# Antibody variants against a Pseudomonas DUF3077 protein

The target is a DUF3077 domain-containing protein from Pseudomonas, possibly just one domain of it. Its site is a largely helical surface with several acidic side chains, and the binder is an antibody Fv.

Target: MAGSREIALEQALIALIAAAEESDVDMHAWLGKATSYIMDSGGHFNLGSAYSVRACKEISDAHADVLTRIEAD

Starting Fv: VH: QVQLVQSGAEVKKPGASVKVSCKASGYTFTRHRLHWVRQAPGQGLEWMGRIGRKLGIVKYAPRLQDRVTMTRDTSTSTVYMELSSLRSEDTAVYYCARLTKGPRKVYWGQGTTVTVSS VL: DVVMTQSPLSLPVTLGQPASISCKSSQSLTFLGGNTYLHWFQQRPGQSPRRLIYKVSNRDSGVPDRFSGSGSGTDFTLKISRVEAEDVGVYYCMQALQLPYTFGQGTRLEIK

Predicted complex (target, then binder):
């Protein structure tokens, strides 16, 4: 089962991505930069290489979820 | 019930401009992007640009950005595409489309034929 | 720009037989290790395009189940399990990962 912190973090992620989409941010460039921080194993924002690929996938999935919600009639 | 209805065919001379309209109905106009895609005779599809959602921010294909202007009138739910300095290679059918990246339905206008000839 | 290359460009098929269309992109269409923004469109003679498949393998509503998509990364395939007369037209792959969106050259499907 997902813990309460995991649910809250997912909500925060979706909300941040939604705000960027509604501000017409270049999402490919913006989220691409976010993943470069994750994948930089020596960087300040890498929290462990074991989670880097998964974290990028979570961003991709959250963005797809946002698009589906925004594109609803 | 979603419809995109475009203005009629145009014949233009090289160097002129053309403005094509696309009237949307059946949905909340500012919730969705509208795109323009053109197709030269016997050729494939070329994406030209799009108008954004609520803010209406426009993004153009780099090949066309110096000659194309996309605008909209939210009071009439109508999008316009204007292409200037026309050349013979601009002869095409011009489509407006409500495209999505996911499961929501995609809609296309009926197309507008623009012919550029001397 | 992302270059999309289709093959074959012309595809004559006997009614009831399968058809397969390949699409290659000049770079991966997978966004951040997750979603892959490759779509397939059909354009029947004299008509506007219509989307058949979104994100590689998801059929749009109202699209017959004889249409299926597959692939990953840069290599994608549209299959028609049994071609019907109404399937005549031109098929395009399109990437929607980054602007400008780009289409393949098209594959003309004809009944022989």
């Amino acid at each position: 089962m997902a813990g309460s912190r995991e649910i809250a973090l997912e909500q925060a992620l979706i909300a941040l991505i939604a705000a960027a989409e509604e501000s017409d941010v270049d999402m490919h460039a913006w989220l691409g930069k976010a993943t470069s921080y994750i994948m930089d194993s020596g960087g300040h924002f890498n929290l462990g290489s074991a989670y880097s690929v998964r974290a990028c996938k979570e961003i991709s999935d959250a963005h797809a979820d946002v698009l589906t919600r925004i594109e609803a009639d | 019930q979603v419809q995109l209805v475009q203005s009629g065919a145009e014949v233009k001379k090289p160097g002129a401009s053309v403005k094509v309209s696309c009237k949307a109905s059946g949905y909340t106009f500012t919730r969705h992007r509208l795109h323009w895609v053109r197709q030269a005779p016997g050729q494939g599809l070329e994406w030209m640009g799009r108008i954004g959602r609520k803010l209406g921010i426009v993004k153009y294909a780099p090949r066309l950005q110096d000659r194309v202007t996309m605008t909209r009138d939210t009071s009439t739910s109508t999008v316009y595409m204007e292409l200037s300095s026309l050349r013979s290679e601009d002869t095409a059918v011009y489509y407006c489309a409500r495209l999505t990246k996911g499961p929501r339905k995609v809609y296309w206008g009926q197309g507008t034929t623009v012919t550029v000839s001397s | 720009d992302v270059v999309m290359t289709q093959s074959p460009l012309s595809l004559p098929v006997t009614l009831g037989q399968p058809a397969s269309i390949s699409c290659k992109s000049s770079q991966s269409l997978t966004f951040l290790g997750g979603n892959t923004y490759l779509h397939w469109f059909q354009q029947r003679p004299g008509q506007s395009p219509r989307r058949l498949i979104y994100k590689v393998s998801n059929r749009d509503s109202g699209v017959p189940d004889r249409f299926s998509g597959s692939g990953s990364g840069t290599d994608f395939t549209l299959k028609i399990s049994r071609v019907e007369a109404e399937d005549v037209g031109v098929y395009y792959c399109m990437q929607a990962l980054q602007l400008p969106y780009t289409f393949g050259q098209g594959t003309r499907l004809e009944i022989k």

All structures and outcomes here are predictions of the interface and its quality, untested by experiment. Numbering runs sequentially along each chain, without an antibody scheme.

At the start, heavy-chain arginines form salt bridges with the target's Glu21, Asp24 and Asp73, while CDR-H3 lies along its Leu67 to Ala72 stretch. The light chain covers the target around His28, Thr35 and Ser60. Each mutant is built from the best design so far and compared with it, and only changes that improve on it are kept.

1. Heavy-chain R53Q is inferior by the score. In CDR-H2, Arg53 forms a salt bridge with target Glu21 and rests against Ile70. Glutamine is shorter and neutral, so the lost charge pair may matter, though the mutant cannot be placed reliably.

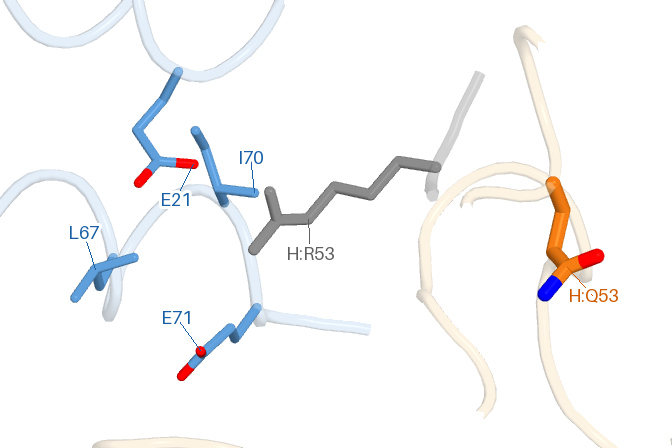
Heavy-chain R53Q overlaid on the earlier pose near target Glu21, Leu67, Ile70 and Glu71, with the old side chain gray, the new orange and target residues blue. Throughout, dashed lines are the polar contacts of just the one model drawn; the discussion ignores those that don't recur across predictions.

2. Heavy-chain P103S leaves computed binding about level. The proline in CDR-H3 sits against target Thr68, which serine only grazes, suggesting that this contact contributes little. Proline stays.

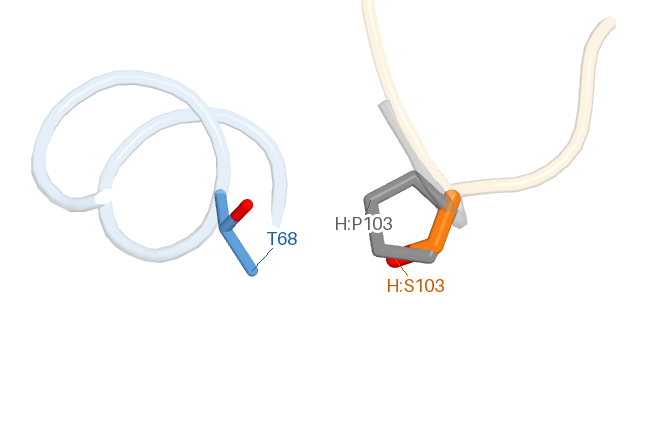
Heavy-chain P103S beside target Thr68.

3. With heavy-chain R31N and light-chain N35Y, computed binding goes down sharply. Arg31 only brushes target Ile70 and Ala72, whereas Asn35 in CDR-L1 hydrogen-bonds to target Ser60 and Asp61. A bulky ring disrupting those bonds is the likelier cause, but the changes come together and yield no dependable structure.

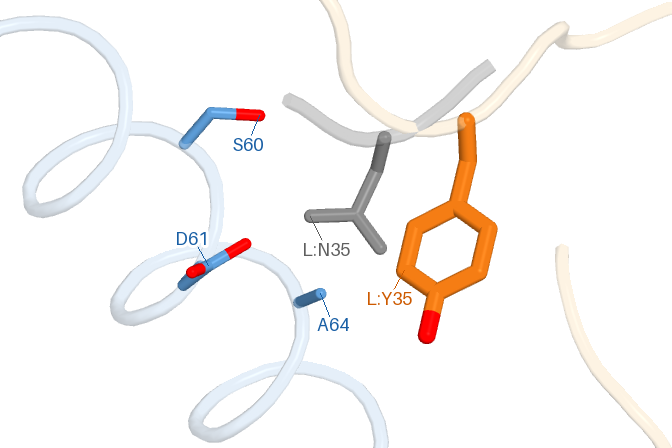
Light-chain N35Y with target Ser60, Asp61 and Ala64.

4. Heavy-chain R104P makes little difference to the score. Proline keeps this CDR-H3 position against target Glu71 and Ala72 but lacks arginine's hydrogen bond to the Thr68 backbone. A new salt bridge from heavy-chain Arg53 to target Glu71 may compensate.

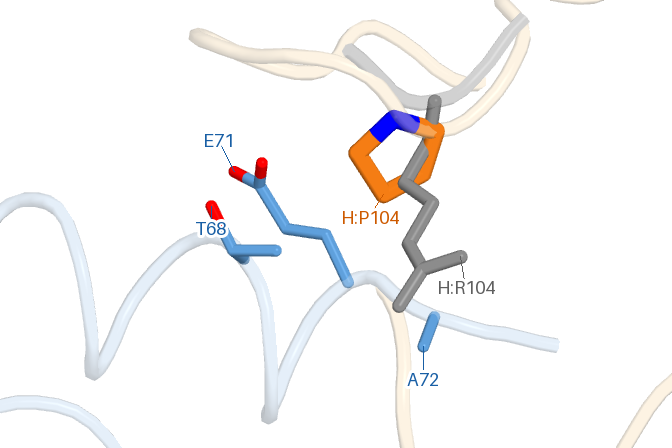
Heavy-chain R104P with target Thr68, Glu71 and Ala72.

5. After heavy-chain R104E, computed binding is essentially unchanged. Glutamate also stays against target Glu71 and Ala72 and loses the Thr68 bond, while bringing a like charge near Asp73. The backbone of heavy-chain Gly102 gains a hydrogen bond to target Glu71. Position 104 seems tolerant of either charge, and arginine remains.

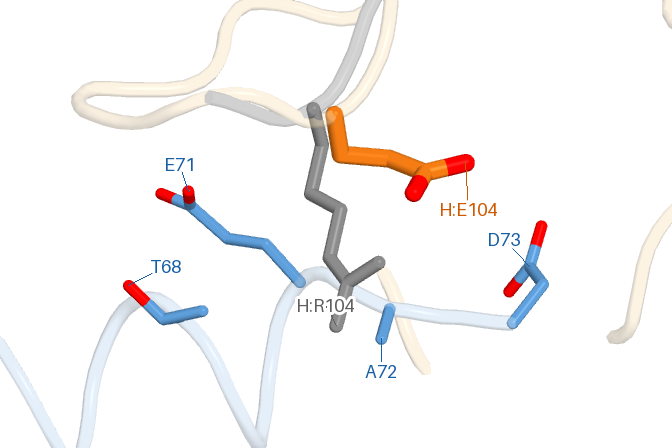
Heavy-chain R104E with target Thr68, Glu71, Ala72 and Asp73.

6. The mutant combining heavy-chain I57L and G102K is far inferior by the score. Ile57 in CDR-H2 leans on target Asp24, and Gly102 in CDR-H3 scarcely meets target Glu71. The loop may need glycine's small size or flexibility, but the new pose is uncertain and neither change is tested alone.

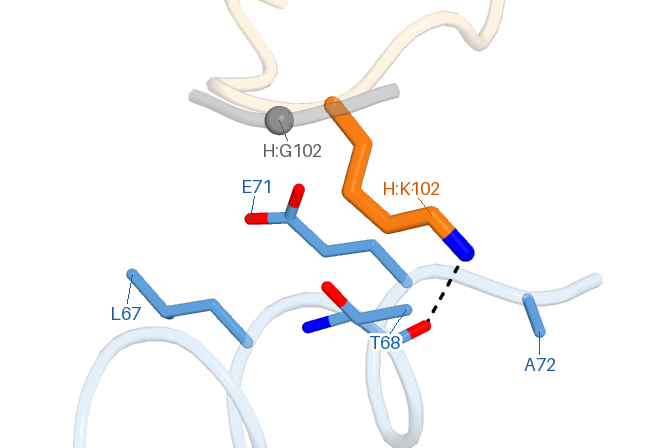
Heavy-chain G102K with target Leu67, Thr68, Glu71 and Ala72.

7. Light-chain L32T and Y37L together send computed binding steeply down. Within CDR-L1, Leu32 nestles among target Leu31, Thr35, Ile59 and Ser60, and Tyr37 meets target Leu67. Both replacements are smaller and could leave these surfaces poorly covered, although no reliable model shows this.

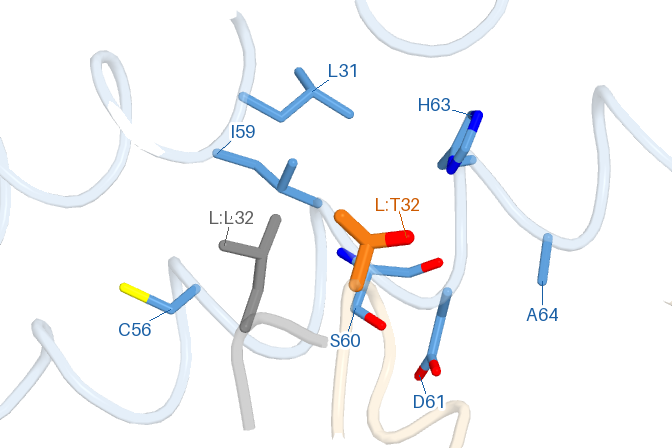
Light-chain L32T overlaid on the earlier pose near target Leu31, Cys56, Ile59 and Ser60.

8. Heavy-chain R33K with light-chain G34E is superior by the score, and both are carried forward. In CDR-H1, Lys33 keeps arginine's salt bridge to target Glu21 but drops the one to Asp24. In CDR-L1, Glu34 lies against target Lys57, which glycine hardly reached, despite the like charge of nearby Asp61. Heavy-chain Ile57 and Gly102 gain backbone hydrogen bonds to target Asp24 and Glu71, respectively. The added contacts may outweigh the costs, but neither change can be credited separately.

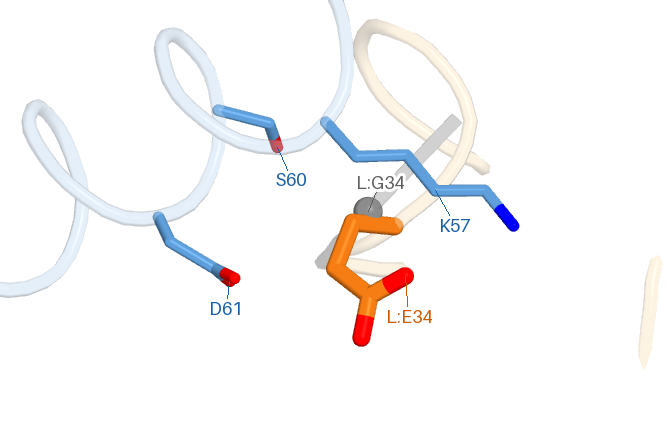
Light-chain G34E with target Lys57, Ser60 and Asp61.

9. With heavy-chain K101I, computed binding goes down. Isoleucine preserves this CDR-H3 residue's packing against target Leu67 and its backbone hydrogen bond to Glu71, so the local contacts do not explain the drop. Among gains and losses elsewhere, hydrogen bonds disappear between heavy-chain Arg53 and the target's Glu21 backbone, and between light-chain Gln98 and target His28.

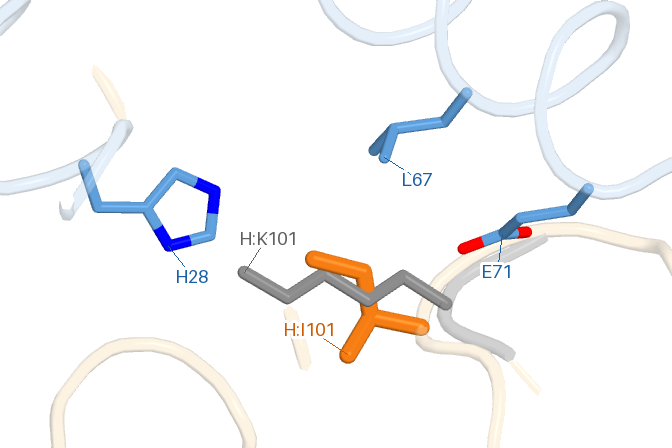
Heavy-chain K101I with target His28, Leu67 and Glu71.

10. Heavy-chain R53Q, now made in mutant 8, is far inferior by the score. Here Arg53 holds target Glu21 through both a salt bridge and a hydrogen bond to its backbone, while also engaging Asp24 and Ile70. The mutant has no trustworthy pose, but glutamine presumably lacks the reach and charge for this arrangement.

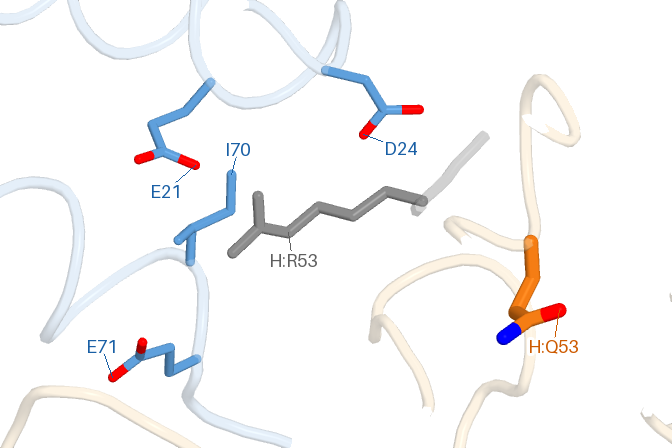
Heavy-chain R53Q overlaid on the earlier pose near target Glu21, Asp24, Ile70 and Glu71.

11. Heavy-chain K101N takes computed binding down. Asparagine only skims target His28 and Leu67, and the backbone hydrogen bonds from heavy-chain positions 101 and 102 to target Glu71 both vanish, though heavy-chain Arg53 gains a salt bridge there. Since isoleucine also falls short, lysine's length or its charge near an acidic surface may be what counts.

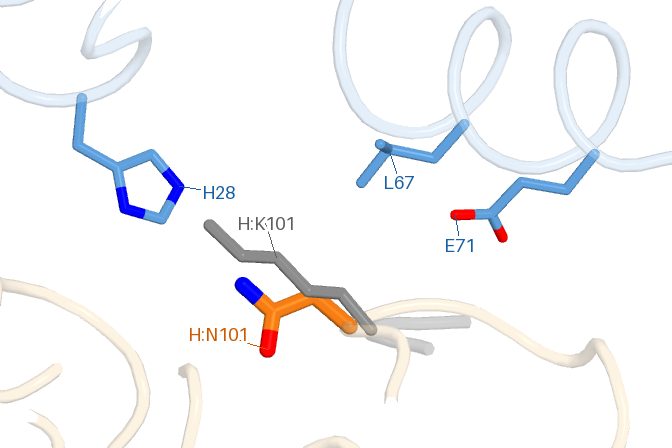
Heavy-chain K101N with target His28, Leu67 and Glu71.

12. Pairing heavy-chain R104L with light-chain L32T gives a mutant greatly inferior by the score. Its contacts cannot be assigned with confidence. Position 104 has tolerated two very different residues, so suspicion falls on replacing Leu32, which covers target Thr35, Cys56, Ile59 and Ser60, with a small polar side chain. That remains an inference from paired changes.

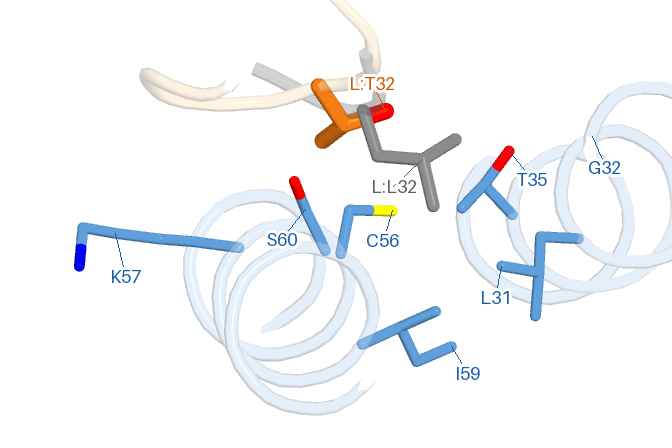
Light-chain L32T with target Thr35, Cys56, Ile59 and Ser60.

13. Light-chain N35Q is inferior by the score. Glutamine keeps a hydrogen bond to target Asp61 but trades asparagine's bonds to the Ser60 side chain and backbone for simple packing against Ser60 and Ala64. The same amide, one carbon farther out, apparently fits less well, consistent with the poor result for the mutant carrying tyrosine here.

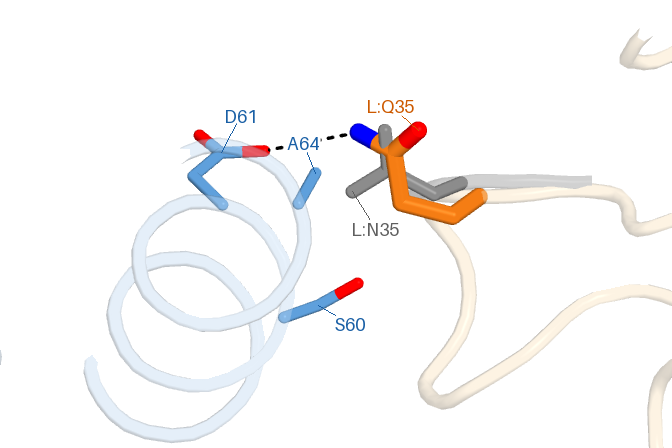
Light-chain N35Q with target Ser60, Asp61 and Ala64.

14. When heavy-chain K54R and T100Y are combined, computed binding goes down a long way. Lys54 in CDR-H2 hardly reaches target Glu22, while Thr100 in CDR-H3 sits directly against target Glu71. Crowding by tyrosine is plausible, but with paired changes and an unresolved pose the cause stays open.

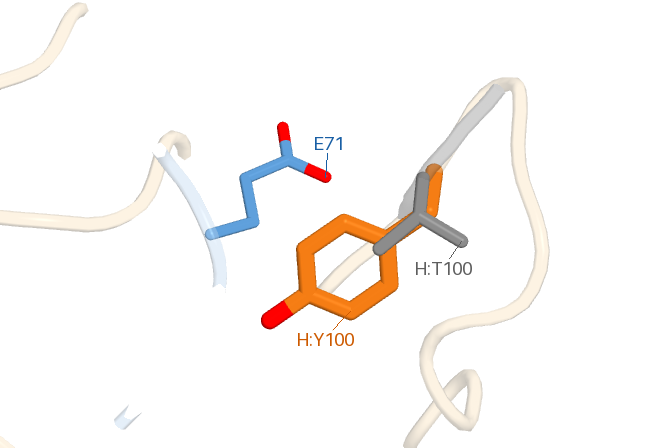
Heavy-chain T100Y beside target Glu71.

15. Heavy-chain R53K plus light-chain L97I proves far inferior by the score. Neither new side chain can be located reliably. Lysine retains the charge but lacks the branched, hydrogen-bonding tip that arginine offers target Glu21, a reading that fits the glutamine mutants. Isoleucine could also disturb the contact between Leu97 in CDR-L3 and target His28.

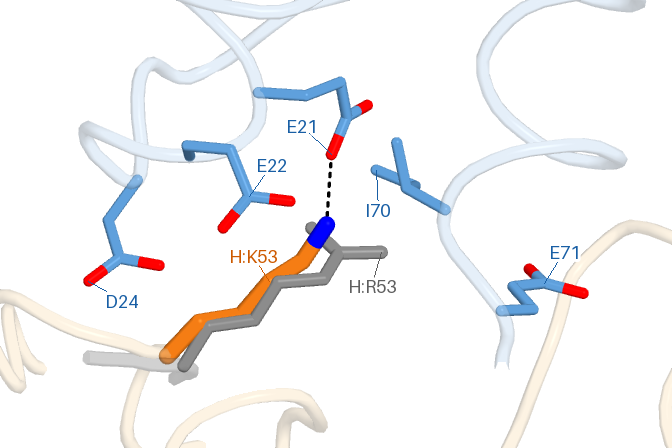
Heavy-chain R53K with target Glu21, Glu22, Asp24, Ile70 and Glu71.

16. With light-chain L32Y, computed binding goes up, making this the best design so far. Tyrosine retains leucine's packing against target Thr35 and Cys56, gives up Ile59, and engages Ser60 through a backbone hydrogen bond. Neighbouring light-chain Phe31 shifts from target His28 and His63 to Thr35 and Ser60. Light-chain Glu34 leaves target Lys57, and heavy-chain His32 regains a hydrogen bond to target Asp73. The larger ring probably suits this patch, though the wider rearrangement may contribute.

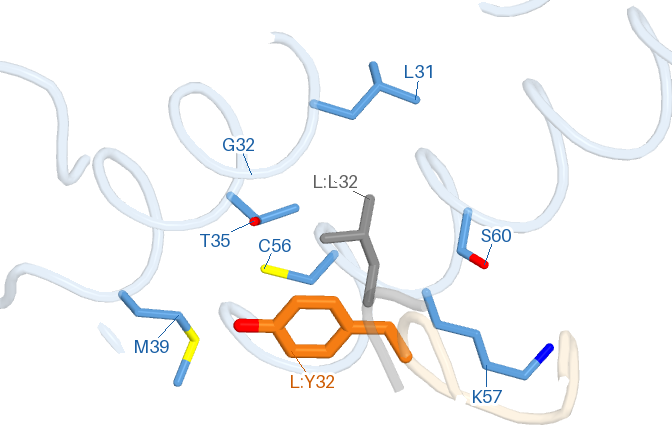
Light-chain L32Y with target Thr35, Met39, Cys56 and Ser60.

17. Light-chain L97E is superior by the score and is kept. Glutamate lies against target His28 as leucine does and adds a hydrogen bond to it. A carboxylate is a good partner for histidine's ring NH, which plausibly explains the gain. Heavy-chain Arg50 also recovers its salt bridge to target Asp24, as heavy-chain Arg53 and Ile57 lose their backbone bonds there, and light-chain Phe31 returns to target His28.

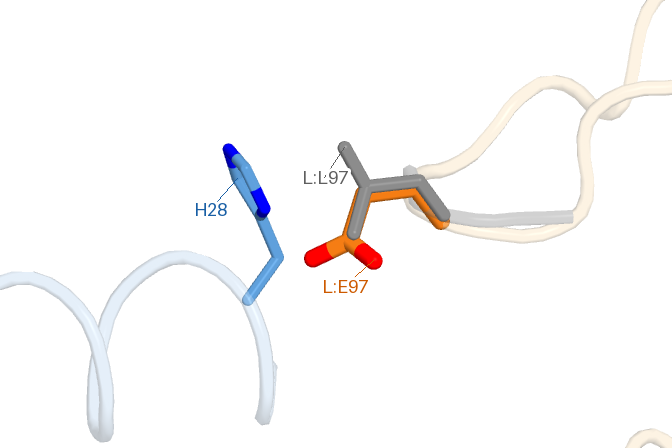
Light-chain L97E beside target His28.

The best design overall is mutant 17, carrying heavy-chain R33K and light-chain L32Y, G34E and L97E. It is far superior to the start by the score, and its interface is predicted with confidence.

Final Fv: VH: QVQLVQSGAEVKKPGASVKVSCKASGYTFTRHKLHWVRQAPGQGLEWMGRIGRKLGIVKYAPRLQDRVTMTRDTSTSTVYMELSSLRSEDTAVYYCARLTKGPRKVYWGQGTTVTVSS VL: DVVMTQSPLSLPVTLGQPASISCKSSQSLTFYGENTYLHWFQQRPGQSPRRLIYKVSNRDSGVPDRFSGSGSGTDFTLKISRVEAEDVGVYYCMQAEQLPYTFGQGTRLEIK

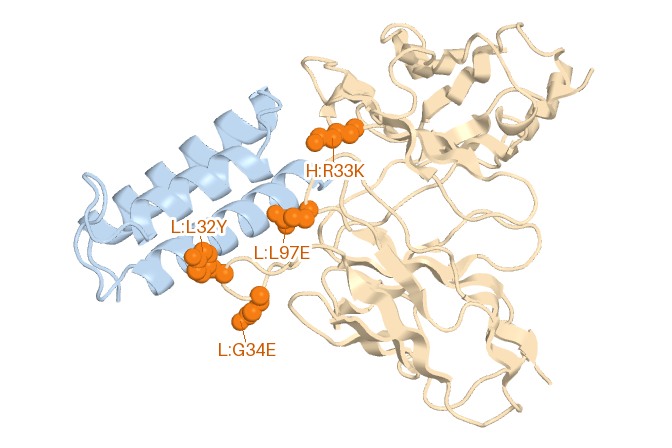
The final complex, with the target pale blue, the binder pale orange and side chains that differ from the start as orange spheres.

The predictions favor a heavy chain that meets the target's acids with arginines: Arg53 at target Glu21, Arg50 at target Asp24 and Arg98 at target Asp73, although only Arg53 among these is probed by substitution. They also favor a long, basic lysine at heavy-chain 101 against target Leu67. Heavy-chain 103 and 104 tolerate the single changes tried.

On the light chain, they favor a large side chain at 32, with tyrosine covering target Thr35, Met39 and Cys56 in the final model. Position 35 does best with asparagine's short amide for target Ser60 and Asp61, and position 97 with a glutamate that hydrogen-bonds to target His28. Light-chain Glu34 and heavy-chain Lys33 are supported only as a pair.

For predicted binding, the clearest things to avoid are shorter, neutral residues at heavy-chain 53 or 101 and a longer one at light-chain 35. Bulk at heavy-chain 100 or 102 and smaller residues at light-chain 32 or 37 also look unfavorable, on the weaker evidence of paired changes.